Single and double replacements in a minibinder against ribosomal protein uL10

The target was the large ribosomal subunit protein uL10 from Chloroflexota.

Target sequence: MAISKEKKQELVKSYAEAFSRSQAAIMTNYSGLSVAELNRLRNKMREAGSGYHVVKNRLVKMALGEAGLPVPEELLQGPTAIGFCYEDVIAPAKVLTEYAKESKVLTIKGGILGERVIDGQVISSLANLPSRDVLLTQLLSGIQSPIAGLVNVLSGTLRGLVTVLKAHADQLETGNA

Starting binder sequence: SSDEEEEEEEELIEIIAEILAEIAFLEYMKERREQGNPLSDEEAEDIFYFFFLEFRRELRSLS

Computed backbone of the complex, before any changes:
């Protein structure tokens, strides 16, 4: 279906803004999902803090150019829907990965993380990470005096924090022989 | 002076984010190895990058 030049320009601008606000964008092939299944997925993605949109590949390529992001030509072939991950990347990645397993029709083509193109295997690995809050808790439990050190540095200078964290990282590399 | 302080703070945030990403990555790599599913070299680069982006964003939200 042909759209007007003005609507095409509005869509490109809208996509570029979505890409610029996003921590990651996940490209999927939605072909074969019923309307009900697509709407259910759209709602699950919204709950995970993502906007999930069926897109036109040509307009997305233009929008990526405007946002200064890589244009992954191979990911933008065929029917495409994009999950724009504005805040959290892990939760939307989990939703898509789980939905793809259940539906057996939805496929994850790959995505853009920051300024890098990543493949579907990386997205699947991200989906298996603990939530963001759990990641921070696990990191802090690995540092022998994390709370006292972090409080003191956040009240003072960041240089002290760098020293403490670097010493801990060095200990992890040598102490795990 | 205030521009110089902001540039120095951003530089320190990136250093701290890199160190935090290294710590998280080493723990994740160890976990994957213990599960018999070691990271490929290609996957490892992208996972480290994810940790770096997340920690840099977290630190920026604190400043």
């Amino acid at each position: 279906m042909a759209i007007s030049k003005e609507k095409k320009q509005e869509l490109v601008k809208s996509y570029a803004e979505a890409f610029s606000r996003s921590q990651a964008a996940i490209m999927t092939n939605y072909s074969g999902l019923s309307v009900a299944e697509l709407n259910r997925l759209r709602n699950k993605m919204r709950e995970a803090g993502s906007g999930y949109h069926v897109v036109k590949n040509r307009l997305v390529k233009m929008a990526l150019g405007e946002a200064g992001l890589p244009v992954p030509e191979e990911l933008l072939q065929g029917p495409t829907a994009i999950g724009f991950c504005y805040e959290d990347v892990i939760a939307p990645a989990k939703v898509l990965t789980e939905y793809a397993k259940e539906s057996k029709v939805l496929t994850i083509k790959g995505g853009i993380l920051g300024e890098r193109v990543i493949d579907g295997q990386v997205i699947s690995s991200l989906a298996n990470l603990p939530s963001r809050d759990v990641l921070l808790t696990q990191l802090l439990s690995g540092i022998q005096s994390p709370i006292a050190g972090l409080v003191n540095v956040l009240s003072g200078t960041l240089r002290g924090l760098v020293t403490v964290l670097k010493a801990h990282a060095d200990q992890l590399e040598t102490g795990n022989a | 002076s205030s521009d110089e302080e902001e540039e120095e703070e951003e530089e320190l945030i990136e250093i701290i984010a890199e160190i935090l990403a290294e710590i998280a990555f080493l723990e994740y790599m160890k976990e994957r190895r213990e599960q018999g599913n070691p990271l490929s070299d290609e996957e490892a680069e992208d996972i480290f990058y994810f940790f770096f982006l997340e920690f840099r964003r977290e630190l920026r939200s604190l400043s």

All structures and effects on binding described here were predicted by computation, and none was measured.

The first mutant of the binder, L20->V/K30->N, left predicted affinity essentially unchanged. In the binder's first helix, L20 had rested against target L165, and the smaller valine kept that contact while also touching target I143. Farther along the helix, K30 had only grazed target N176, whereas asparagine formed a hydrogen bond to it. These additions brought no net advantage, so the starting design remained the parent, the best design so far and the basis of the next mutant.

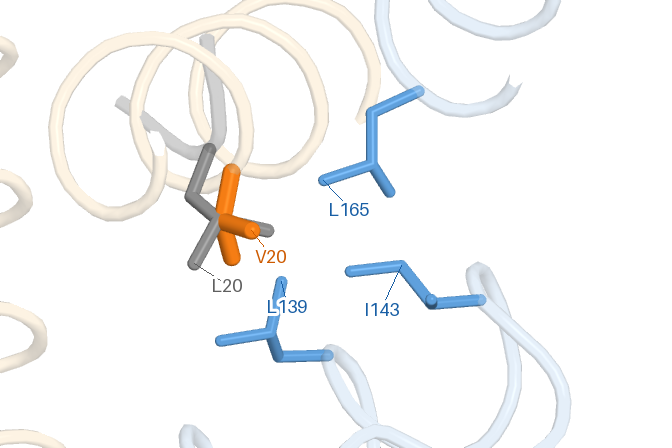
The L20->V replacement beside target L139, I143 and L165, with the old side chain in gray, the new one in orange and target residues in blue. Only one of the repeated predictions is pictured each time, with dashes for its possible hydrogen bonds; a bond that most other predictions lack is treated as absent in the text.

With E58->K, predicted affinity decreased. This glutamate in the binder's second helix had formed a salt bridge with target R132 and lain against target L136. Lysine touched target L140 instead, the binder shifted, and the salt bridge from binder E54 to R132 disappeared as well. A positive charge placed near the arginine probably disturbed an arrangement that suited acidic side chains. The parent was retained.

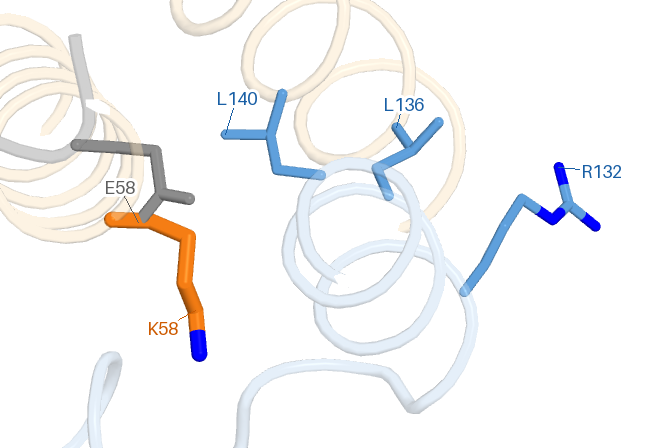
Binder E58->K with target R132, L136 and L140.

The mutant L26->S/L53->M came out level with the parent in the prediction. Binder L26, in the first helix, had leaned on target E173, while serine only brushed target N176. In the second helix, methionine preserved the contact of L53 with target L113 and extended to target Q23 and G114, as a long, flexible, nonpolar side chain can. However, binder R57 lost its hydrogen bond to target Q23, and binder R32 took over from E43 in bonding to target S125. Gains and losses may have balanced, and neither replacement was kept.

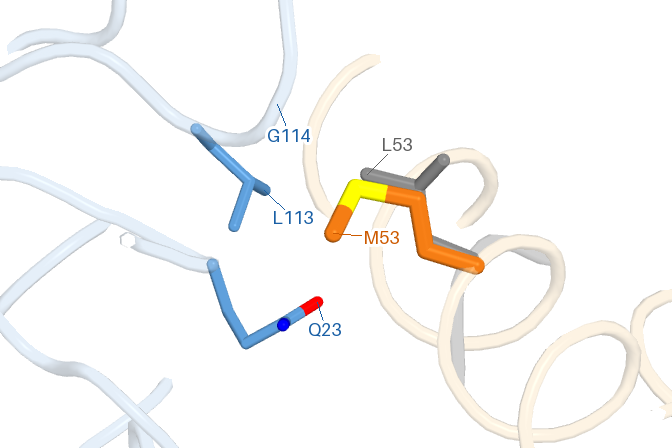
Binder L53->M with target Q23, L113 and G114.

Predicted binding was weaker for I23->A/Y49->F, which was discarded. Binder I23, in the first helix, had nestled among target L139, H168, A169 and L172, but alanine barely reached target I147. In the second helix, Y49 had covered target L113, G114 and R116 and hydrogen-bonded to the backbone of target E115. Phenylalanine, lacking the hydroxyl, kept only the contacts with L113 and R116. The binder also moved, parting its I19 and L20 from target L165. Either the lost bulk or the lost hydrogen bond could have been responsible.

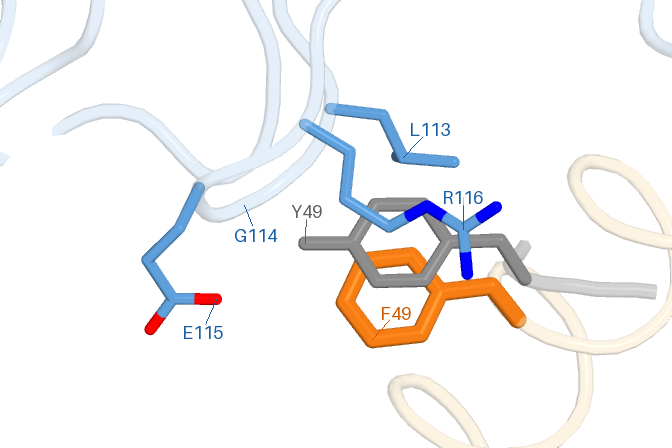
Binder Y49->F with target L113, G114, E115 and R116.

The pair E8->G/I16->V made no appreciable difference to predicted affinity. Neither residue at binder position 8 had a steady partner on the target. I16 had touched target L158 and L161, and the shorter valine did not. The binder shifted, and its first helix also lost contacts with target L165 and H168. That so much could be shed without a penalty suggested that this part of the helix contributed little. The parent stayed as it was.

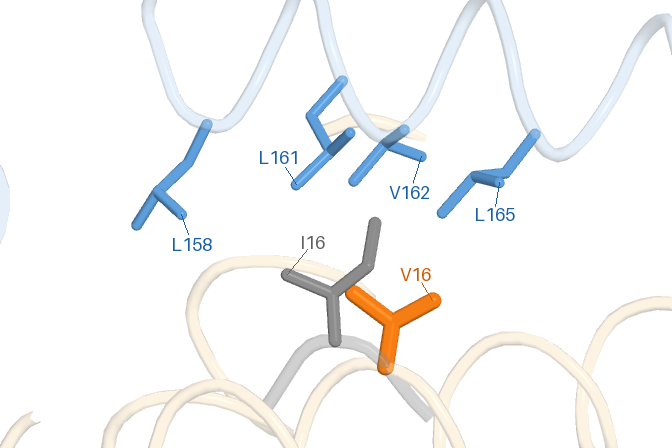
Binder I16->V with target L158, L161, V162 and L165.

The mutant I23->L/A24->D was predicted to destabilize the complex. Although leucine is the same size as isoleucine, it branches differently, and it held none of the contacts of binder I23 with target L139, H168, A169 and L172. Next door, A24 had grazed target L139, and aspartate lay at the edge of target L135 and L139. A carboxylate is costly to shield from water beside leucines, so it may have added to the effect of the lost packing. Neither change was carried forward.

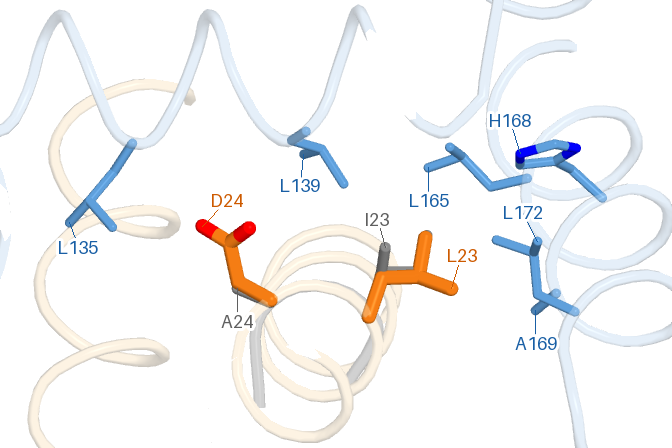
Binder I23->L/A24->D with target L135, L139, L165, H168, A169 and L172.

Predicted affinity fell sharply with F50->M/R57->T, both in the binder's second helix. The F50 ring had sat in a hydrophobic pocket formed by target V89, I90, L113, L126 and L129. R57 had made hydrogen bonds to target Q23 and the backbone of target E87, plus a salt bridge to the E87 side chain. The mutant could not be placed reliably on the target, so its contacts were unknown. Methionine lacks a broad, rigid ring and threonine lacks arginine's reach and charge, making either a plausible cause. The mutant was dropped.

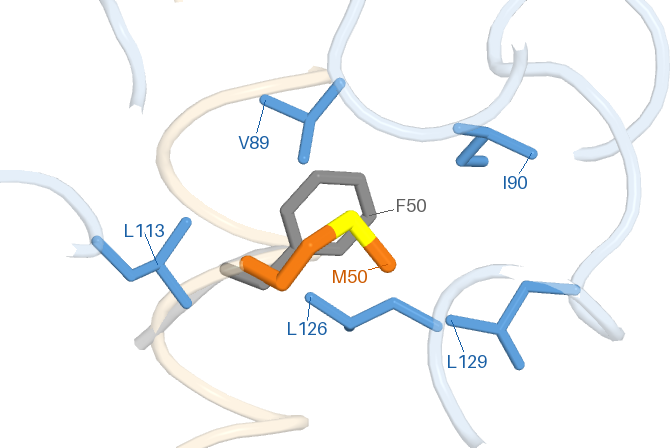
Binder F50->M with target V89, I90, L113, L126 and L129.

For F55->L/L62->M, predicted affinity increased. In the binder's second helix, F55 had touched target L136 and L139, whereas leucine touched only L139. Position 62 had no steady target contact before or after. Elsewhere, binder E45 gained a salt bridge with target R116. A smaller nonpolar side chain at position 55 may have let the helix settle more comfortably, but the contacts did not clearly explain the gain or separate the two replacements. This mutant became the parent.

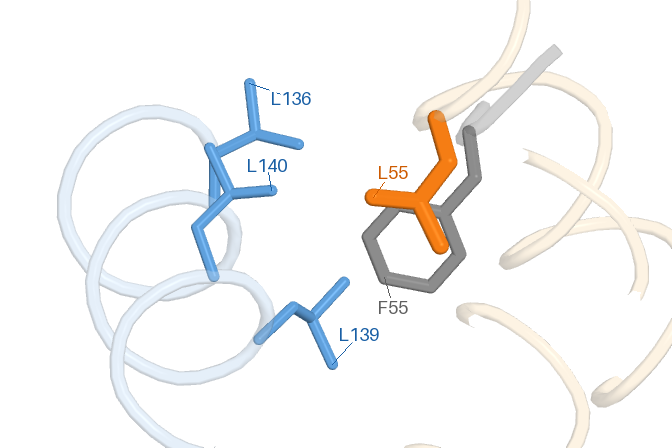
Binder F55->L with target L136, L139 and L140.

The mutant Y49->R/F50->W came out far behind the new parent in the prediction and was set aside. It had no dependable bound arrangement, so only the old contacts offered clues. Arginine at binder position 49 would bring a positive charge to where tyrosine had lain against target R116 and bonded to the target E115 backbone. Tryptophan at position 50 would have to fit a larger ring among target V89, I90, L113, L126 and L129. Repulsion, crowding or both may have been at work.

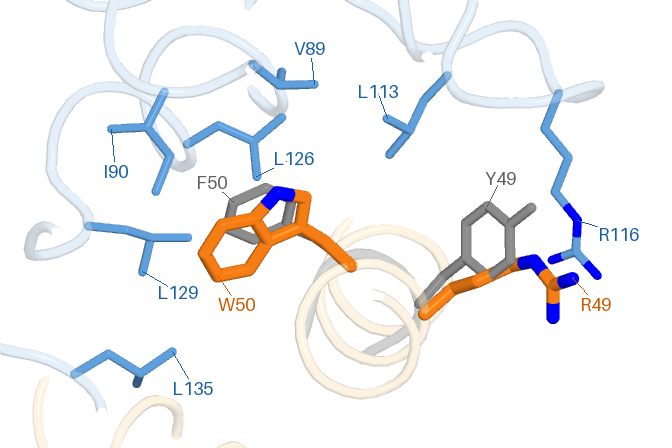
Binder Y49->R/F50->W with target V89, I90, L113, R116, L126, L129 and L135.

Predicted binding was much weaker with Y49->P/L55->M. Proline still touched target R116, but gave up the tyrosine's contacts with target L113 and G114 and its hydrogen bond to E115. The salt bridge between binder E45 and target R116 was also lost. Methionine at binder position 55 met target L139 just as leucine had. Because proline cannot donate a backbone hydrogen bond and tends to distort a helix, it was the likelier cause, though it was not tested alone. The parent was kept.

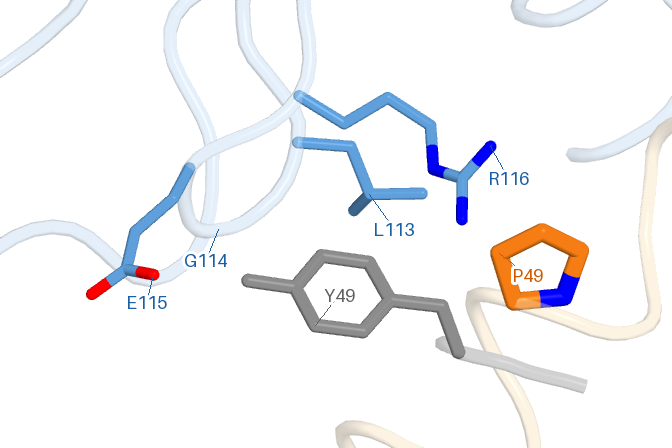
Binder Y49->P with target L113, G114, E115 and R116.

The replacements I19->L/L20->F had a roughly neutral effect on predicted binding and were not adopted. Binder I19 had contacted target V162, L165 and K166, while leucine found no steady partner. At position 20, phenylalanine kept target I143 and traded L165 for I147. Binder I16 left target L158 and L161, and binder L55 picked up target L140. The first helix seemed able to exchange one set of hydrophobic contacts for another at little cost.

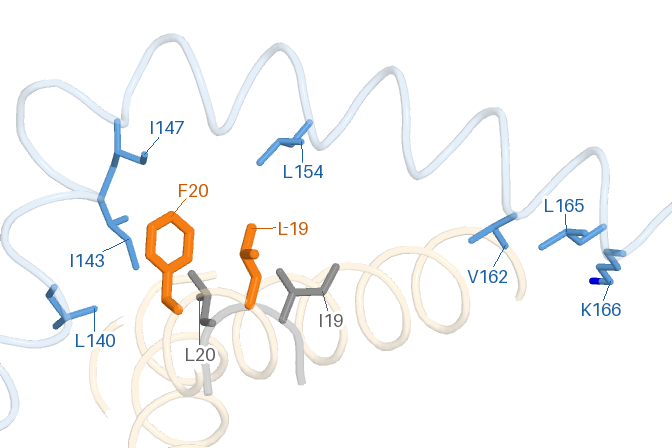
Binder I19->L/L20->F with target L140, I143, I147, L154, V162, L165 and K166.

The mutant F50->Y/E54->I was predicted to destabilize the complex greatly. Tyrosine occupied the same target pocket as binder F50, among V89, I90, L113, L126 and L129, but brought a hydroxyl into nonpolar surroundings. Isoleucine still touched target R132, yet could not form the salt bridge that binder E54 had made. The neighbors thus hardly changed, and the loss probably came from poorer chemical matching at one or both sites. The mutant was rejected.

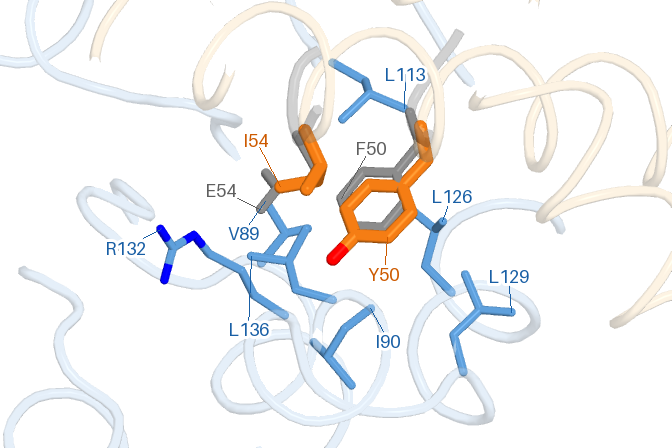
Binder F50->Y/E54->I with target V89, I90, L113, L126, L129, R132 and L136.

Predicted affinity decreased with I19->A/F51->L. Alanine lost the contacts of binder I19 with target V162, L165 and K166. In the second helix, F51 had spanned target L129 and L135, and leucine reached only L135. Binder I23 and A24 also lost contacts, although some appeared elsewhere. Since I19->L had shed the same partners without an overall penalty, suspicion fell more on the missing ring at position 51, but the pairing left this uncertain. The parent was unchanged.

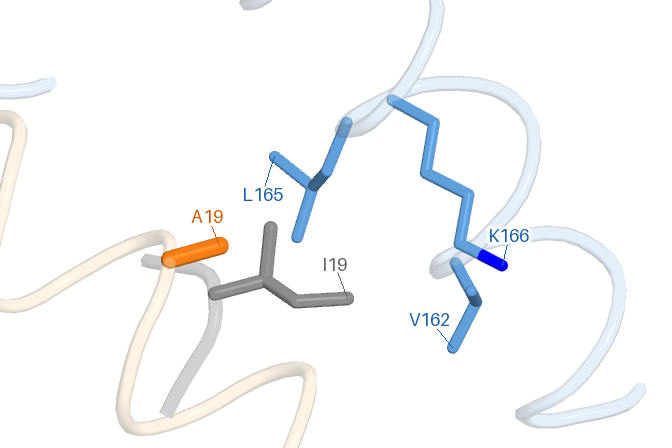
Binder I19->A with target V162, L165 and K166.

The single replacement G36->P came out ahead in the prediction. Position 36 lay in the loop between the binder's helices, and neither residue made steady contact with the target. The first helix changed partners: binder I16 moved from target L158 and L161 to V151, binder L12 gained target S155, and binder I19 left target K166. Binder E43 also came close to the like charge of target D119. These contacts gave no clear explanation, but proline restricts the backbone far more than glycine and may have held the helices in a favorable arrangement. It was carried into the parent.

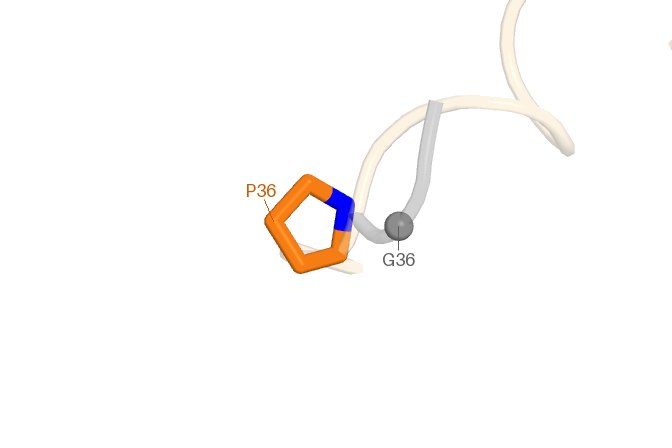
The G36->P replacement in the binder's loop, with no target residue near enough to be drawn.

With L20->Y/E43->Y, predicted binding was weaker. Tyrosine at binder position 20 touched target I143, as leucine had. At position 43, early in the second helix, tyrosine kept the glutamate's contacts with target D119, Q121 and V122 and removed the negative charge near D119. However, binder L12 and I16 lost target S155 and V151. The bulkier side chains may have unsettled the fit enough to outweigh any relief of repulsion. Neither was retained.

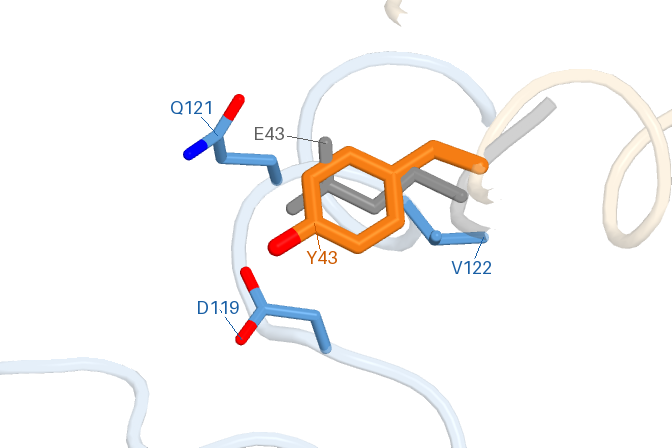
Binder E43->Y with target D119, Q121 and V122.

A large decrease in predicted affinity followed E43->D/I47->Q, and the mutant was discarded. No trustworthy placement on the target emerged. Aspartate would preserve the negative charge near target D119 while shortening the side chain that had lain along target Q121 and V122. Glutamine would put a polar amide where binder I47 had met target L126, part of the pocket for binder F50. Either mismatch might have mattered.

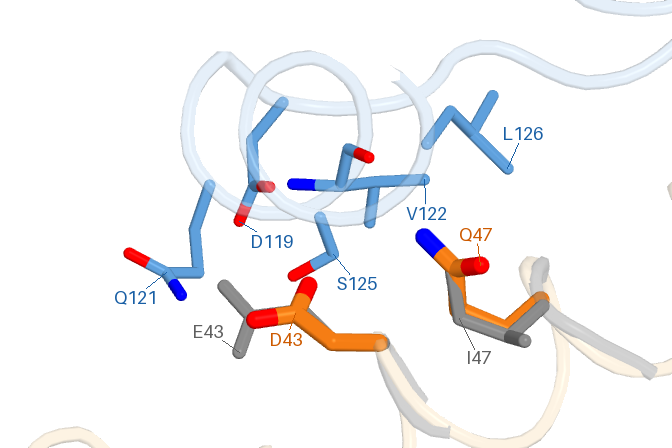
Binder E43->D/I47->Q laid onto the parent's bound position, with target D119, Q121, V122, S125 and L126.

The mutant Y28->Q/R33->L, altered late in the binder's first helix, was predicted to bind far more weakly. It too lacked a reliable bound structure. Y28 had rested on target L129, a residue also contacted by binder F50 and F51, whereas R33 had no steady target partner. Glutamine may have left this hydrophobic cluster incomplete, although an effect of either replacement on the binder's own fold could not be excluded. The parent stood.

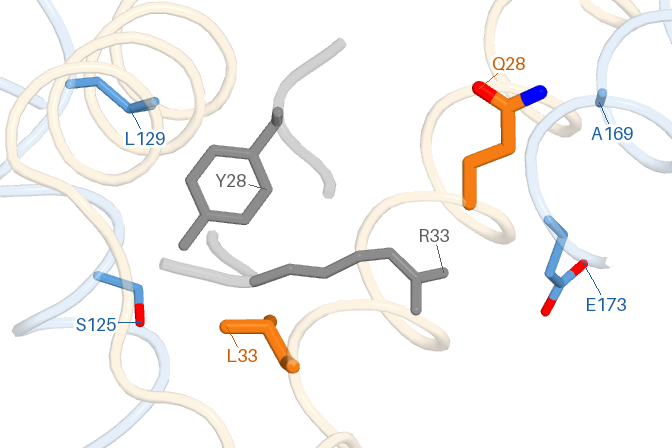
Binder Y28->Q/R33->L laid onto the parent's bound position, with target S125, L129, A169 and E173.

On its own, E43->T lowered predicted affinity and was not kept. Threonine removed the like-charge pairing with target D119 and still touched target Q121 and V122, but no longer reached D119. Binder L12 lost target S155, while binder I23 gained target I143. Removing the charge was therefore not enough. Threonine is short and, being branched near the backbone, a poorer helix former than glutamate, which may have offset the benefit.

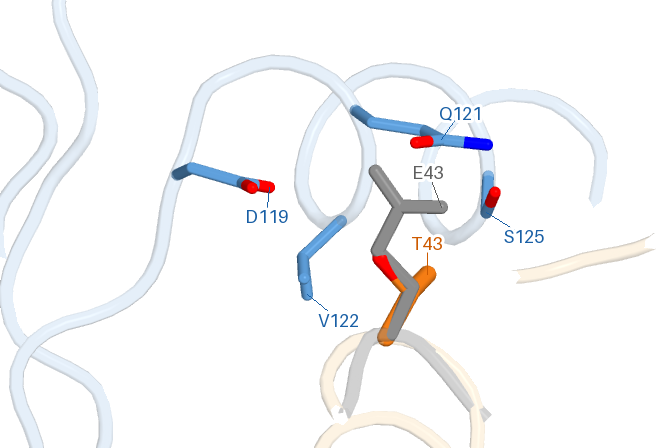
Binder E43->T with target D119, Q121, V122 and S125, the parent laid onto the mutant's bound position.

The mutant A24->Y/E43->Q was predicted to stabilize the complex. Binder A24 had touched only target L139, whereas tyrosine spread across target L135, Q138 and L139 and hydrogen-bonded to Q138. Glutamine kept the glutamate's length and its contacts with target D119, Q121 and V122, while exchanging the charge repulsion with D119 for a hydrogen bond. Binder F50 and F51 gained target L135 and L139, respectively, although binder I16 lost target V151 and binder I47 lost target L126. Both replacements suited their surroundings, and their contributions could not be separated. Both were kept.

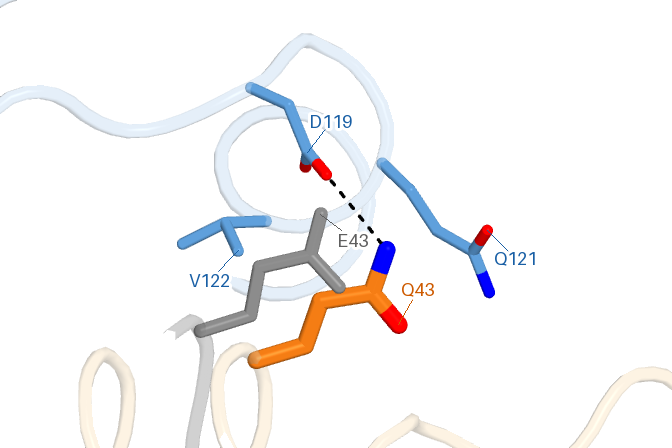
Binder E43->Q with target D119, Q121 and V122.

This mutant was the best design overall, carrying A24->Y, G36->P, E43->Q, F55->L and L62->M. It came out far ahead of the starting design in the prediction, and its interface was modelled with confidence.

Final binder sequence: SSDEEEEEEEELIEIIAEILAEIYFLEYMKERREQPNPLSDEQAEDIFYFFFLELRRELRSMS

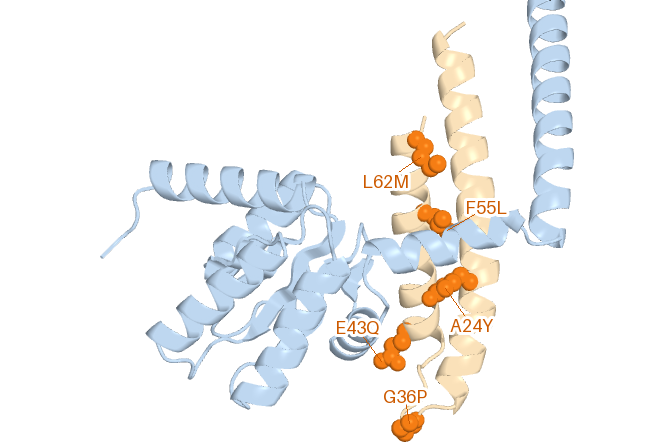
The whole final complex, with the target in pale blue, the binder in pale orange and the side chains that differ from the start as orange spheres.

The predictions favored a binder whose second helix carried a hydrophobic core. At its center, binder F50 filled the pocket of target V89, I90, L113, L126, L129 and L135. Binder Y28 and F51 added aromatic cover over target L129, L53 met target L113, and L55 met target L139 and L140. Tyrosine was favored at binder position 49, where it bonded to the target E115 backbone, and at position 24, where it combined packing against leucines with a hydrogen bond to target Q138.

Around this core, the favored design matched the target's polar groups: binder D46 with target R116, binder E54 with target R132, binder R57 with target Q23 and E87, and a neutral glutamine at binder position 43 with target D119. Proline helped in the loop at position 36, while the early part of the first helix appeared more tolerant and changed partners readily.

The predictions argued directly against lysine at binder position 58 and threonine at 43. They also disfavored mutants that replaced Y49 or F50, exchanged I23 for alanine or leucine, shrank F51, put polar side chains such as aspartate at 24 or glutamine at 28 or 47, or removed the charge of E54 or R57. These latter warnings all came from paired replacements, so they are less certain for any one position.